# Substitutions in a nanobody against Ignisphaera lipoate--protein ligase

The target is lipoate--protein ligase from Ignisphaera: MAIQLERTIRARGGKTVTIYMKISNCRILDIAITGDFFSYPEDAIERLERALALCASIACIELAIDTISRSAHLLGVEWEELKQYLVDMFRLGCQ

The starting nanobody, numbered sequentially like the target, is: QVQLVESGGGLVQPGGSLRLSCVDSRSISSSYIPNWYRQAPGKERELVAALFNEDLTEYADSVKGRFTISRDNAKNTVYLQMRDLKPEDTAVYYCNLRSKYSSGPSPWGQGTQVTVSS

Co-folded model of the target and the binder:
Amino acid sequence: MAIQLERTIRARGGKTVTIYMKISNCRILDIAITGDFFSYPEDAIERLERALALCASIACIELAIDTISRSAHLLGVEWEELKQYLVDMFRLGCQ
Amino acid sequence: QVQLVESGGGLVQPGGSLRLSCVDSRSISSSYIPNWYRQAPGKERELVAALFNEDLTEYADSVKGRFTISRDNAKNTVYLQMRDLKPEDTAVYYCNLRSKYSSGPSPWGQGTQVTVSS
Repeated sequence: MAIQLERTIRARGGKTVTIYMKISNCRILDIAITGDFFSYPEDAIERLERALALCASIACIELAIDTISRSAHLLGVEWEELKQYLVDMFRLGCQ
Repeated sequence: QVQLVESGGGLVQPGGSLRLSCVDSRSISSSYIPNWYRQAPGKERELVAALFNEDLTEYADSVKGRFTISRDNAKNTVYLQMRDLKPEDTAVYYCNLRSKYSSGPSPWGQGTQVTVSS
């Protein structure tokens, strides 16, 4: 059974982040990360979403974020807080 | 548990190339995400590259365009092809296989030393 979660969060930098996550059997089937924060390169969030959609564990989620953060910059949200938001939602949906 | 053996390091001059290999004593499968870290003296271990799938490879900015991660499933081997090496690439390089499905511990191998100097 798939669980669909959506959270809108005010990041410490004052921007809004909306995360949609669809989970079945602890696998991320679909994910969207949107908001009024800025990313450089522009496709960094899309690449992150593609990597996260391969994950069925917290360690995989952390690897995806840790890798892409080595080549991308966010303005208005920190990578560490985005990681925590994603991990928390994954835990909730993987119950 | 995965046992990883890295090899292929050495001393090279700036601009040179090396190919690192990482052999798994068990079969490498699609349930794992191969990745490479490096650790320079006095620095924290840093992620260099990850192979999420054949269409999604990710690299740290400092190596993008110069390093290529790949694998050969028939040989149970992951590679890091390094080109245009710079002194700042000097480090011990470690291979890692991250499970897509498990958050269990991922032990480190001994690593292989890469030294770039004239």

All structures and effects on binding here are computed predictions, not measurements.

## L56F

With L56F, the starting design is predicted to be outperformed as a binder. This CDR2 position lies against the target's helical residues R50 and A51, and phenylalanine keeps both contacts, perhaps covering them better with its broad ring. Nearby, binder F52 moves from target L63 to L54, binder L47 leaves L63, and binder K64 is no longer close to the like-charged target R47. The variant becomes the parent, the design on which further substitutions are made.

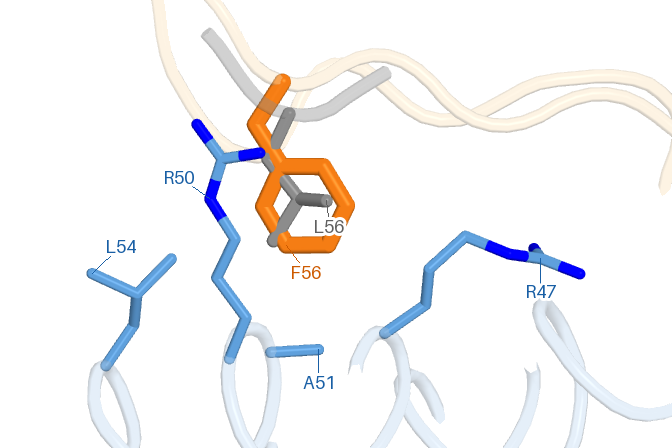
L56F beside target R47, R50, A51 and L54, with the old side chain gray, the new one orange and target residues blue. Throughout, dashed lines are the polar contacts of just the one model drawn; the text counts only contacts that most of the models share.

## F52I

My read on F52I is a large loss in predicted affinity. In the parent, this CDR2 phenylalanine rests on target A51, L54, A64 and T67, a mostly nonpolar helical surface. With isoleucine, the nanobody cannot be placed reliably. I suspect that a shorter, branched side chain cannot span the patch as the ring does.

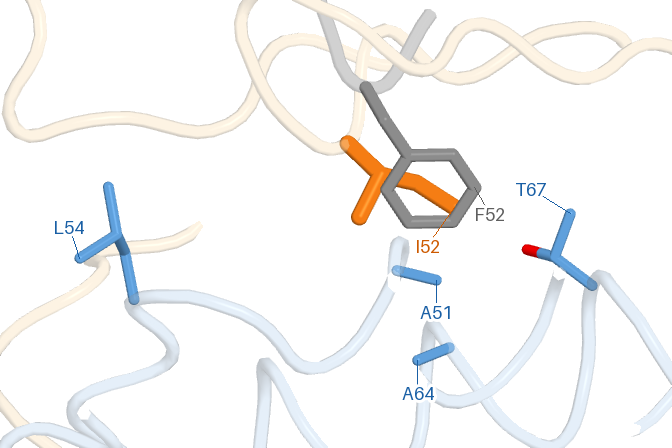
F52I with target A51, L54, A64 and T67.

## F52N

F52N comes back with computed affinity far down. Again there is no trustworthy binding geometry to inspect. Asparagine is both smaller and more polar than phenylalanine, so it probably gives up the packing around target A51 and A64 while bringing an amide that is costly to bury.

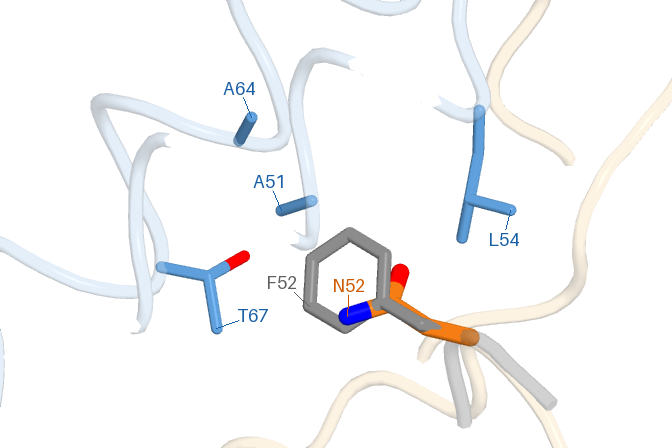
F52N laid onto the earlier design's pose, with target A51, L54, A64 and T67.

## Y101I/G104F

The Y101I/G104F pair greatly reduces predicted affinity. In CDR3, Y101 lies against target R27 and A56, whereas isoleucine only grazes them and neighbouring S57. Binder position 104 makes no persistent contact as either glycine or phenylalanine. Elsewhere, binder D55 loses its backbone hydrogen bond to target R50, and binder K64 again approaches target R47. Lost tyrosine packing or lost glycine flexibility could be responsible, and this variant cannot separate them.

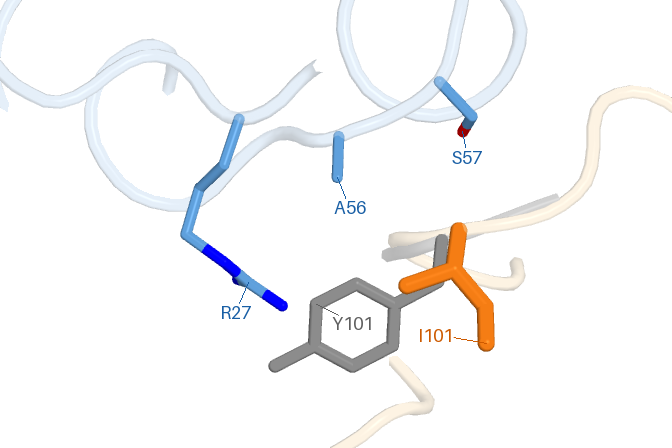
Y101I with target R27, A56 and S57.

## D55E

As a result of D55E, modelled affinity falls sharply. In the parent, the backbone of this CDR2 aspartate hydrogen-bonds to target R50. Glutamate keeps the charge and adds just a methylene, yet no convincing complex emerges. The loop may depend on the shorter side chain for its shape, though there are no new contacts to check that against.

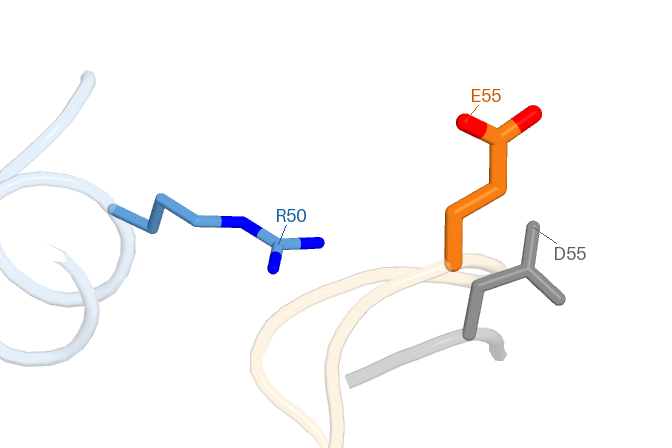
D55E with target R50.

## F52L

Carrying F52L, the nanobody is expected to bind far less readily. Leucine is hydrophobic and lacks isoleucine's branch next to the backbone, but it too leaves the binding mode uncertain. Hydrophobicity alone seems insufficient to replace the ring against target A51, L54, A64 and T67.

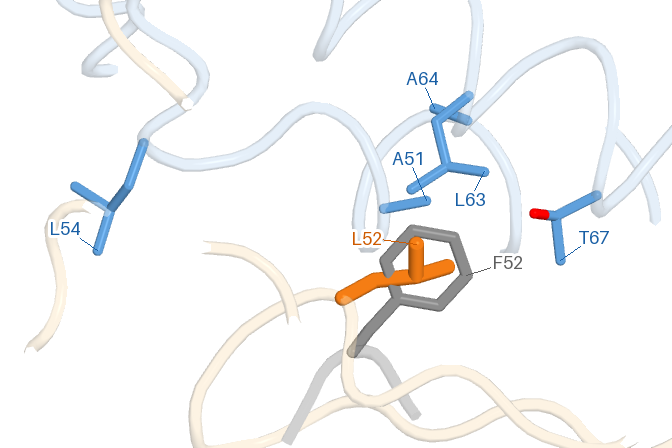
F52L with target A51, L54, L63, A64 and T67.

## S103D

If we make S103D, the parent is predicted to be overtaken. This CDR3 serine hydrogen-bonds to the backbone of target I58 and A59, at the start of a helix. Aspartate preserves those bonds and adds packing against target S57 and I58. A helix's amino end has exposed NH groups and a partial positive charge, so a carboxylate plausibly caps it better than a hydroxyl. S103D joins L56F in the parent.

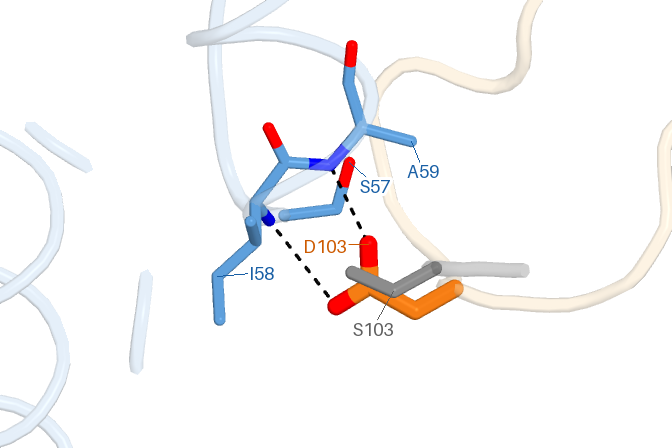
S103D with target S57, I58 and A59.

## N53S/T57P

I read N53S/T57P as a gain in predicted affinity. Both positions are in CDR2. Binder N53 only brushes target R50 and L54, serine brushes R50 alone, and binder position 57 has no lasting contact before or after. Binder F52 shifts from target L54 back to L63. These contacts do not really explain the gain. Proline may stiffen the loop, or serine may ease crowding, but neither is tested alone. Both are carried forward.

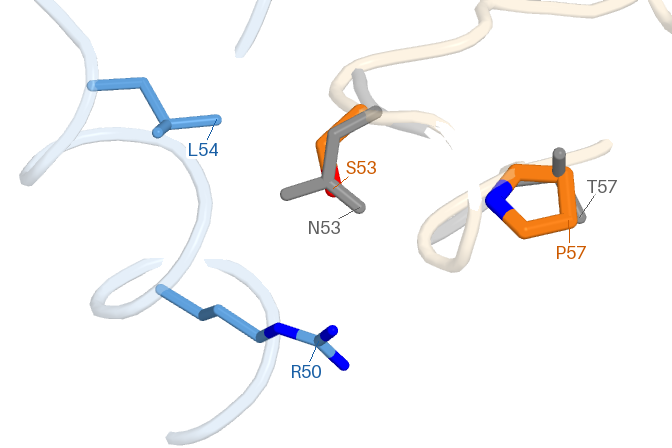
N53S/T57P with target R50 and L54.

## R98M

For R98M, computed affinity is down. The CDR3 arginine lies along target A59 and L63 and hydrogen-bonds to the backbone of A59. Methionine keeps the packing but loses the bond, and binder A50 also comes away from target T67. The polar end of arginine therefore seems to contribute something that a nonpolar chain cannot.

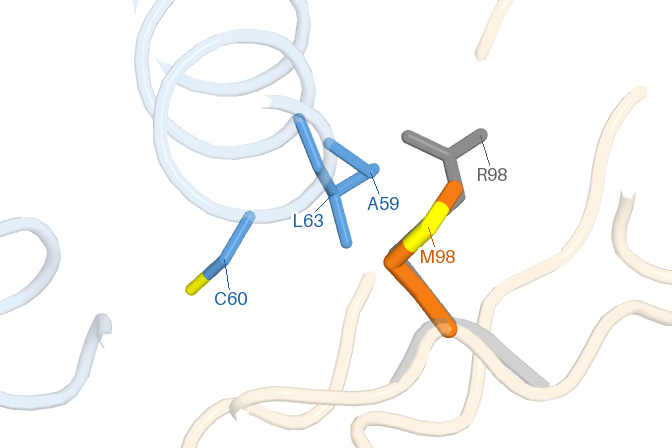
R98M with target A59, C60 and L63.

## F52L with N53S/L56F/T57P/S103D

On the current parent, the F52L substitution reduces predicted affinity, though less severely than on the earlier one. This time the complex can be inspected. Where phenylalanine sits against target A51, L63, A64 and T67, leucine makes only glancing contact with A51, L54 and T67. Binder N35 also loses target L63. This supports the idea that leucine underfills the site.

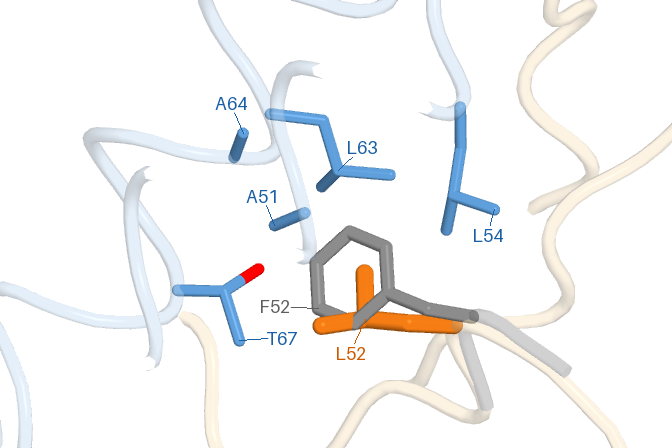
F52L with target A51, L54, L63, A64 and T67.

## E58Y

Following E58Y, modelled affinity drops steeply. This CDR2 glutamate forms a salt bridge with target R47 and lies against both R47 and I68. Tyrosine exchanges all of that for packing on target T67. The salt bridge from binder E46 to target R70 also goes, as do the contacts of binder N35 and A50 with target L63 and T67, respectively. The glutamate may help set the position of the whole binding face.

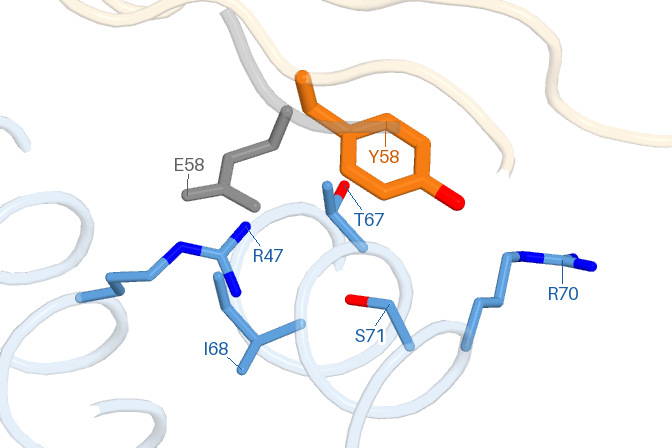
E58Y with target R47, T67, I68, R70 and S71.

## I33R

With I33R, the nanobody is expected to bind much less readily. The CDR1 isoleucine rests on target L63, as do binder N35, F52 and R98. The arginine variant has no dependable placement on the target. A long, charged side chain probably fits poorly in this closely surrounded hydrophobic spot.

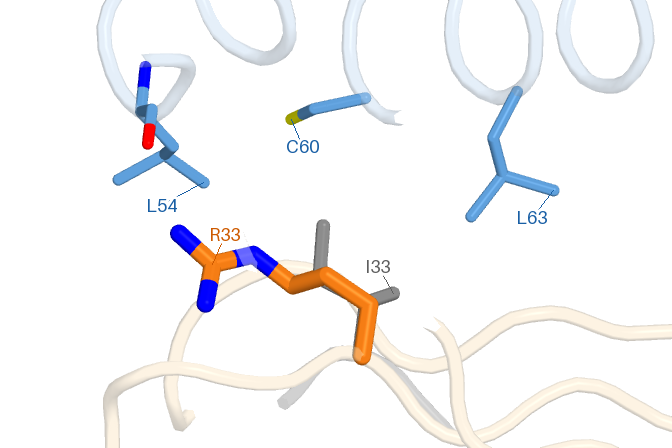
I33R laid onto the earlier design's pose, with target L54, C60 and L63.

## F52Y

If F52Y goes in, the parent is predicted to remain much the better binder. Tyrosine retains target A51 and T67, picks up L54 and hydrogen-bonds to T67, but leaves L63 and A64. Binder Y37 and Y101 gain hydrogen bonds to target D66 and R27, respectively, while binder N35, A50 and F56 lose their respective contacts with target L63, T67 and R47. My inference is that accommodating the hydroxyl displaces the ring, and the new bonds do not repay the lost packing.

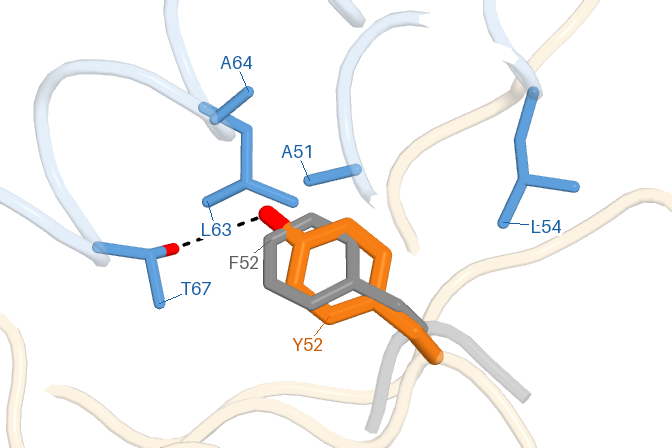
F52Y with target A51, L54, L63, A64 and T67.

## N35Y

My reading of N35Y is no real difference in predicted affinity. Either side chain at this CDR1 position contacts target L63. With tyrosine, however, binder I33 and F52 lose that leucine, F52 gains target L54, and binder A50 loses target T67. The larger residue seems to redistribute the packing without improving it, and the parent is kept.

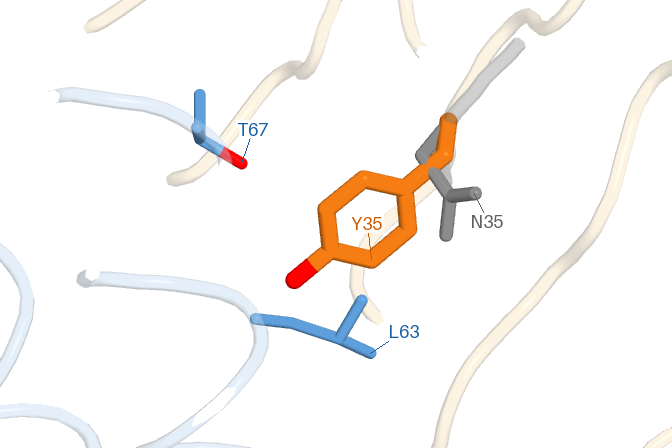
N35Y with target L63 and T67.

## R98Q/S99D

R98Q/S99D comes back essentially flat in computed affinity. In CDR3, glutamine still lies against target A59 and L63 but lacks arginine's hydrogen bond to the A59 backbone. Binder position 99 bonds to target S57 through its own backbone, which aspartate does too. Since R98M loses the same A59 bond and fares worse, that bond alone may not explain its result. A polar side chain may suit the position, or S99D may offset a loss. Neither substitution is kept.

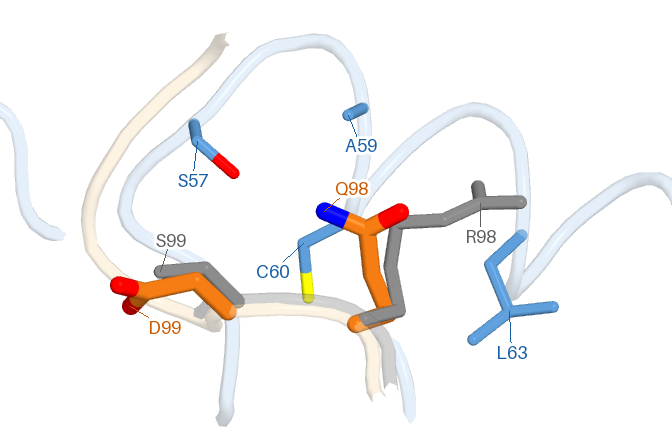
R98Q/S99D with target S57, A59, C60 and L63.

## D55E/S102M

As a result of D55E/S102M, predicted affinity decreases greatly. In this parent, binder D55 forms a salt bridge with target R50, which glutamate hardly contacts. In CDR3, S102 skims target S57 and A59, and methionine skims only S57. Binder F52 also gains target L54. D55E is the likelier cause, given its large loss alone on an earlier parent, but S102M may contribute.

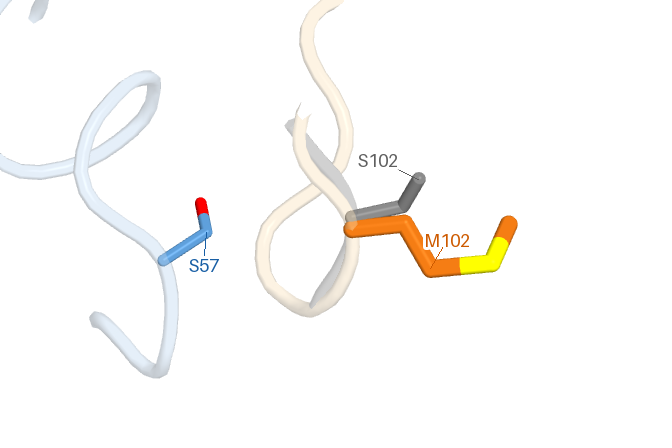
S102M with target S57.

## S53Y

Bearing S53Y, the nanobody is expected to bind far less readily. The CDR2 serine is only just in reach of target R50, whereas tyrosine settles against target L54. No contacts are lost elsewhere, so the interface does not account for the result. A bulky ring beside binder F52 may strain a loop that accommodates serine or asparagine.

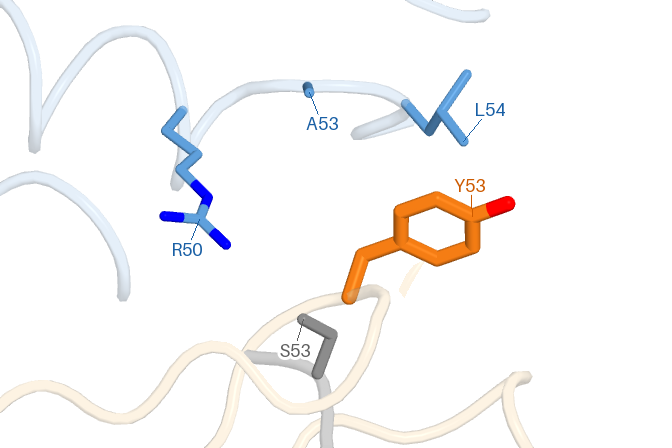
S53Y with target R50, A53 and L54.

## F56W

If we make F56W, the parent is predicted to stay the better binder. The CDR2 phenylalanine now covers target R47, R50 and A51, and tryptophan keeps only R50 and A51. Binder E58 also loses its packing on target R47, and binder F52 slides from target L63 to L54. Taken with the starting leucine, this suggests that phenylalanine is about the best size here.

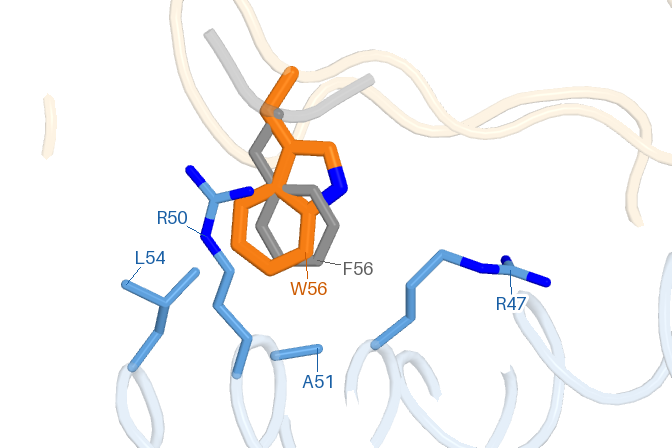
F56W with target R47, R50, A51 and L54.

## The final design: N53S/L56F/T57P/S103D

The best design carries N53S/L56F/T57P/S103D and is predicted to bind far better than the starting nanobody, with a confidently modelled interface.

Its sequence is: QVQLVESGGGLVQPGGSLRLSCVDSRSISSSYIPNWYRQAPGKERELVAALFSEDFPEYADSVKGRFTISRDNAKNTVYLQMRDLKPEDTAVYYCNLRSKYSDGPSPWGQGTQVTVSS

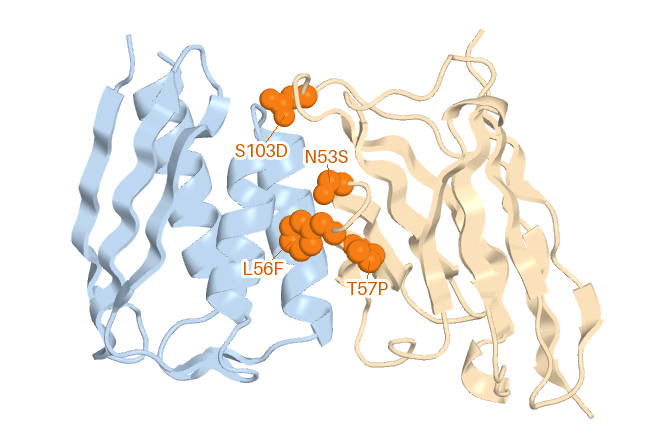
The whole final complex, with the target pale blue, the binder pale orange and the side chains that differ from the start as orange spheres.

## What this target wants from a binder

The predictions favor a closely fitted, largely nonpolar centre over target A51, L63, A64 and T67. Binder position 52 does best as phenylalanine, ahead of isoleucine, leucine, asparagine and tyrosine. Beside it, binder I33 and N35 meet target L63, with arginine disfavored at 33 and tyrosine tolerated at 35. Phenylalanine is also preferred at binder 56, where it covers target R47, R50 and A51.

Around that centre, the models favor acidic side chains. Binder E58, D55 and E46 pair with target R47, R50 and R70, respectively, although E46 is never varied. Length appears to matter as well as charge, since glutamate does not replace aspartate at binder 55. In CDR3, aspartate is favored at 103, against the helix start at target I58 and A59. The backbone of binder S99 and K100 holds the target loop at A56 and S57, flanked by binder R98 and Y101, which no tested variant improves on. In CDR2, serine 53 and proline 57 are favored as a pair despite making little contact.

The predictions argue against a bulky ring at binder 53, a larger ring at 56, and trading the salt bridges or the central packing for new contacts, even when those contacts are hydrogen bonds.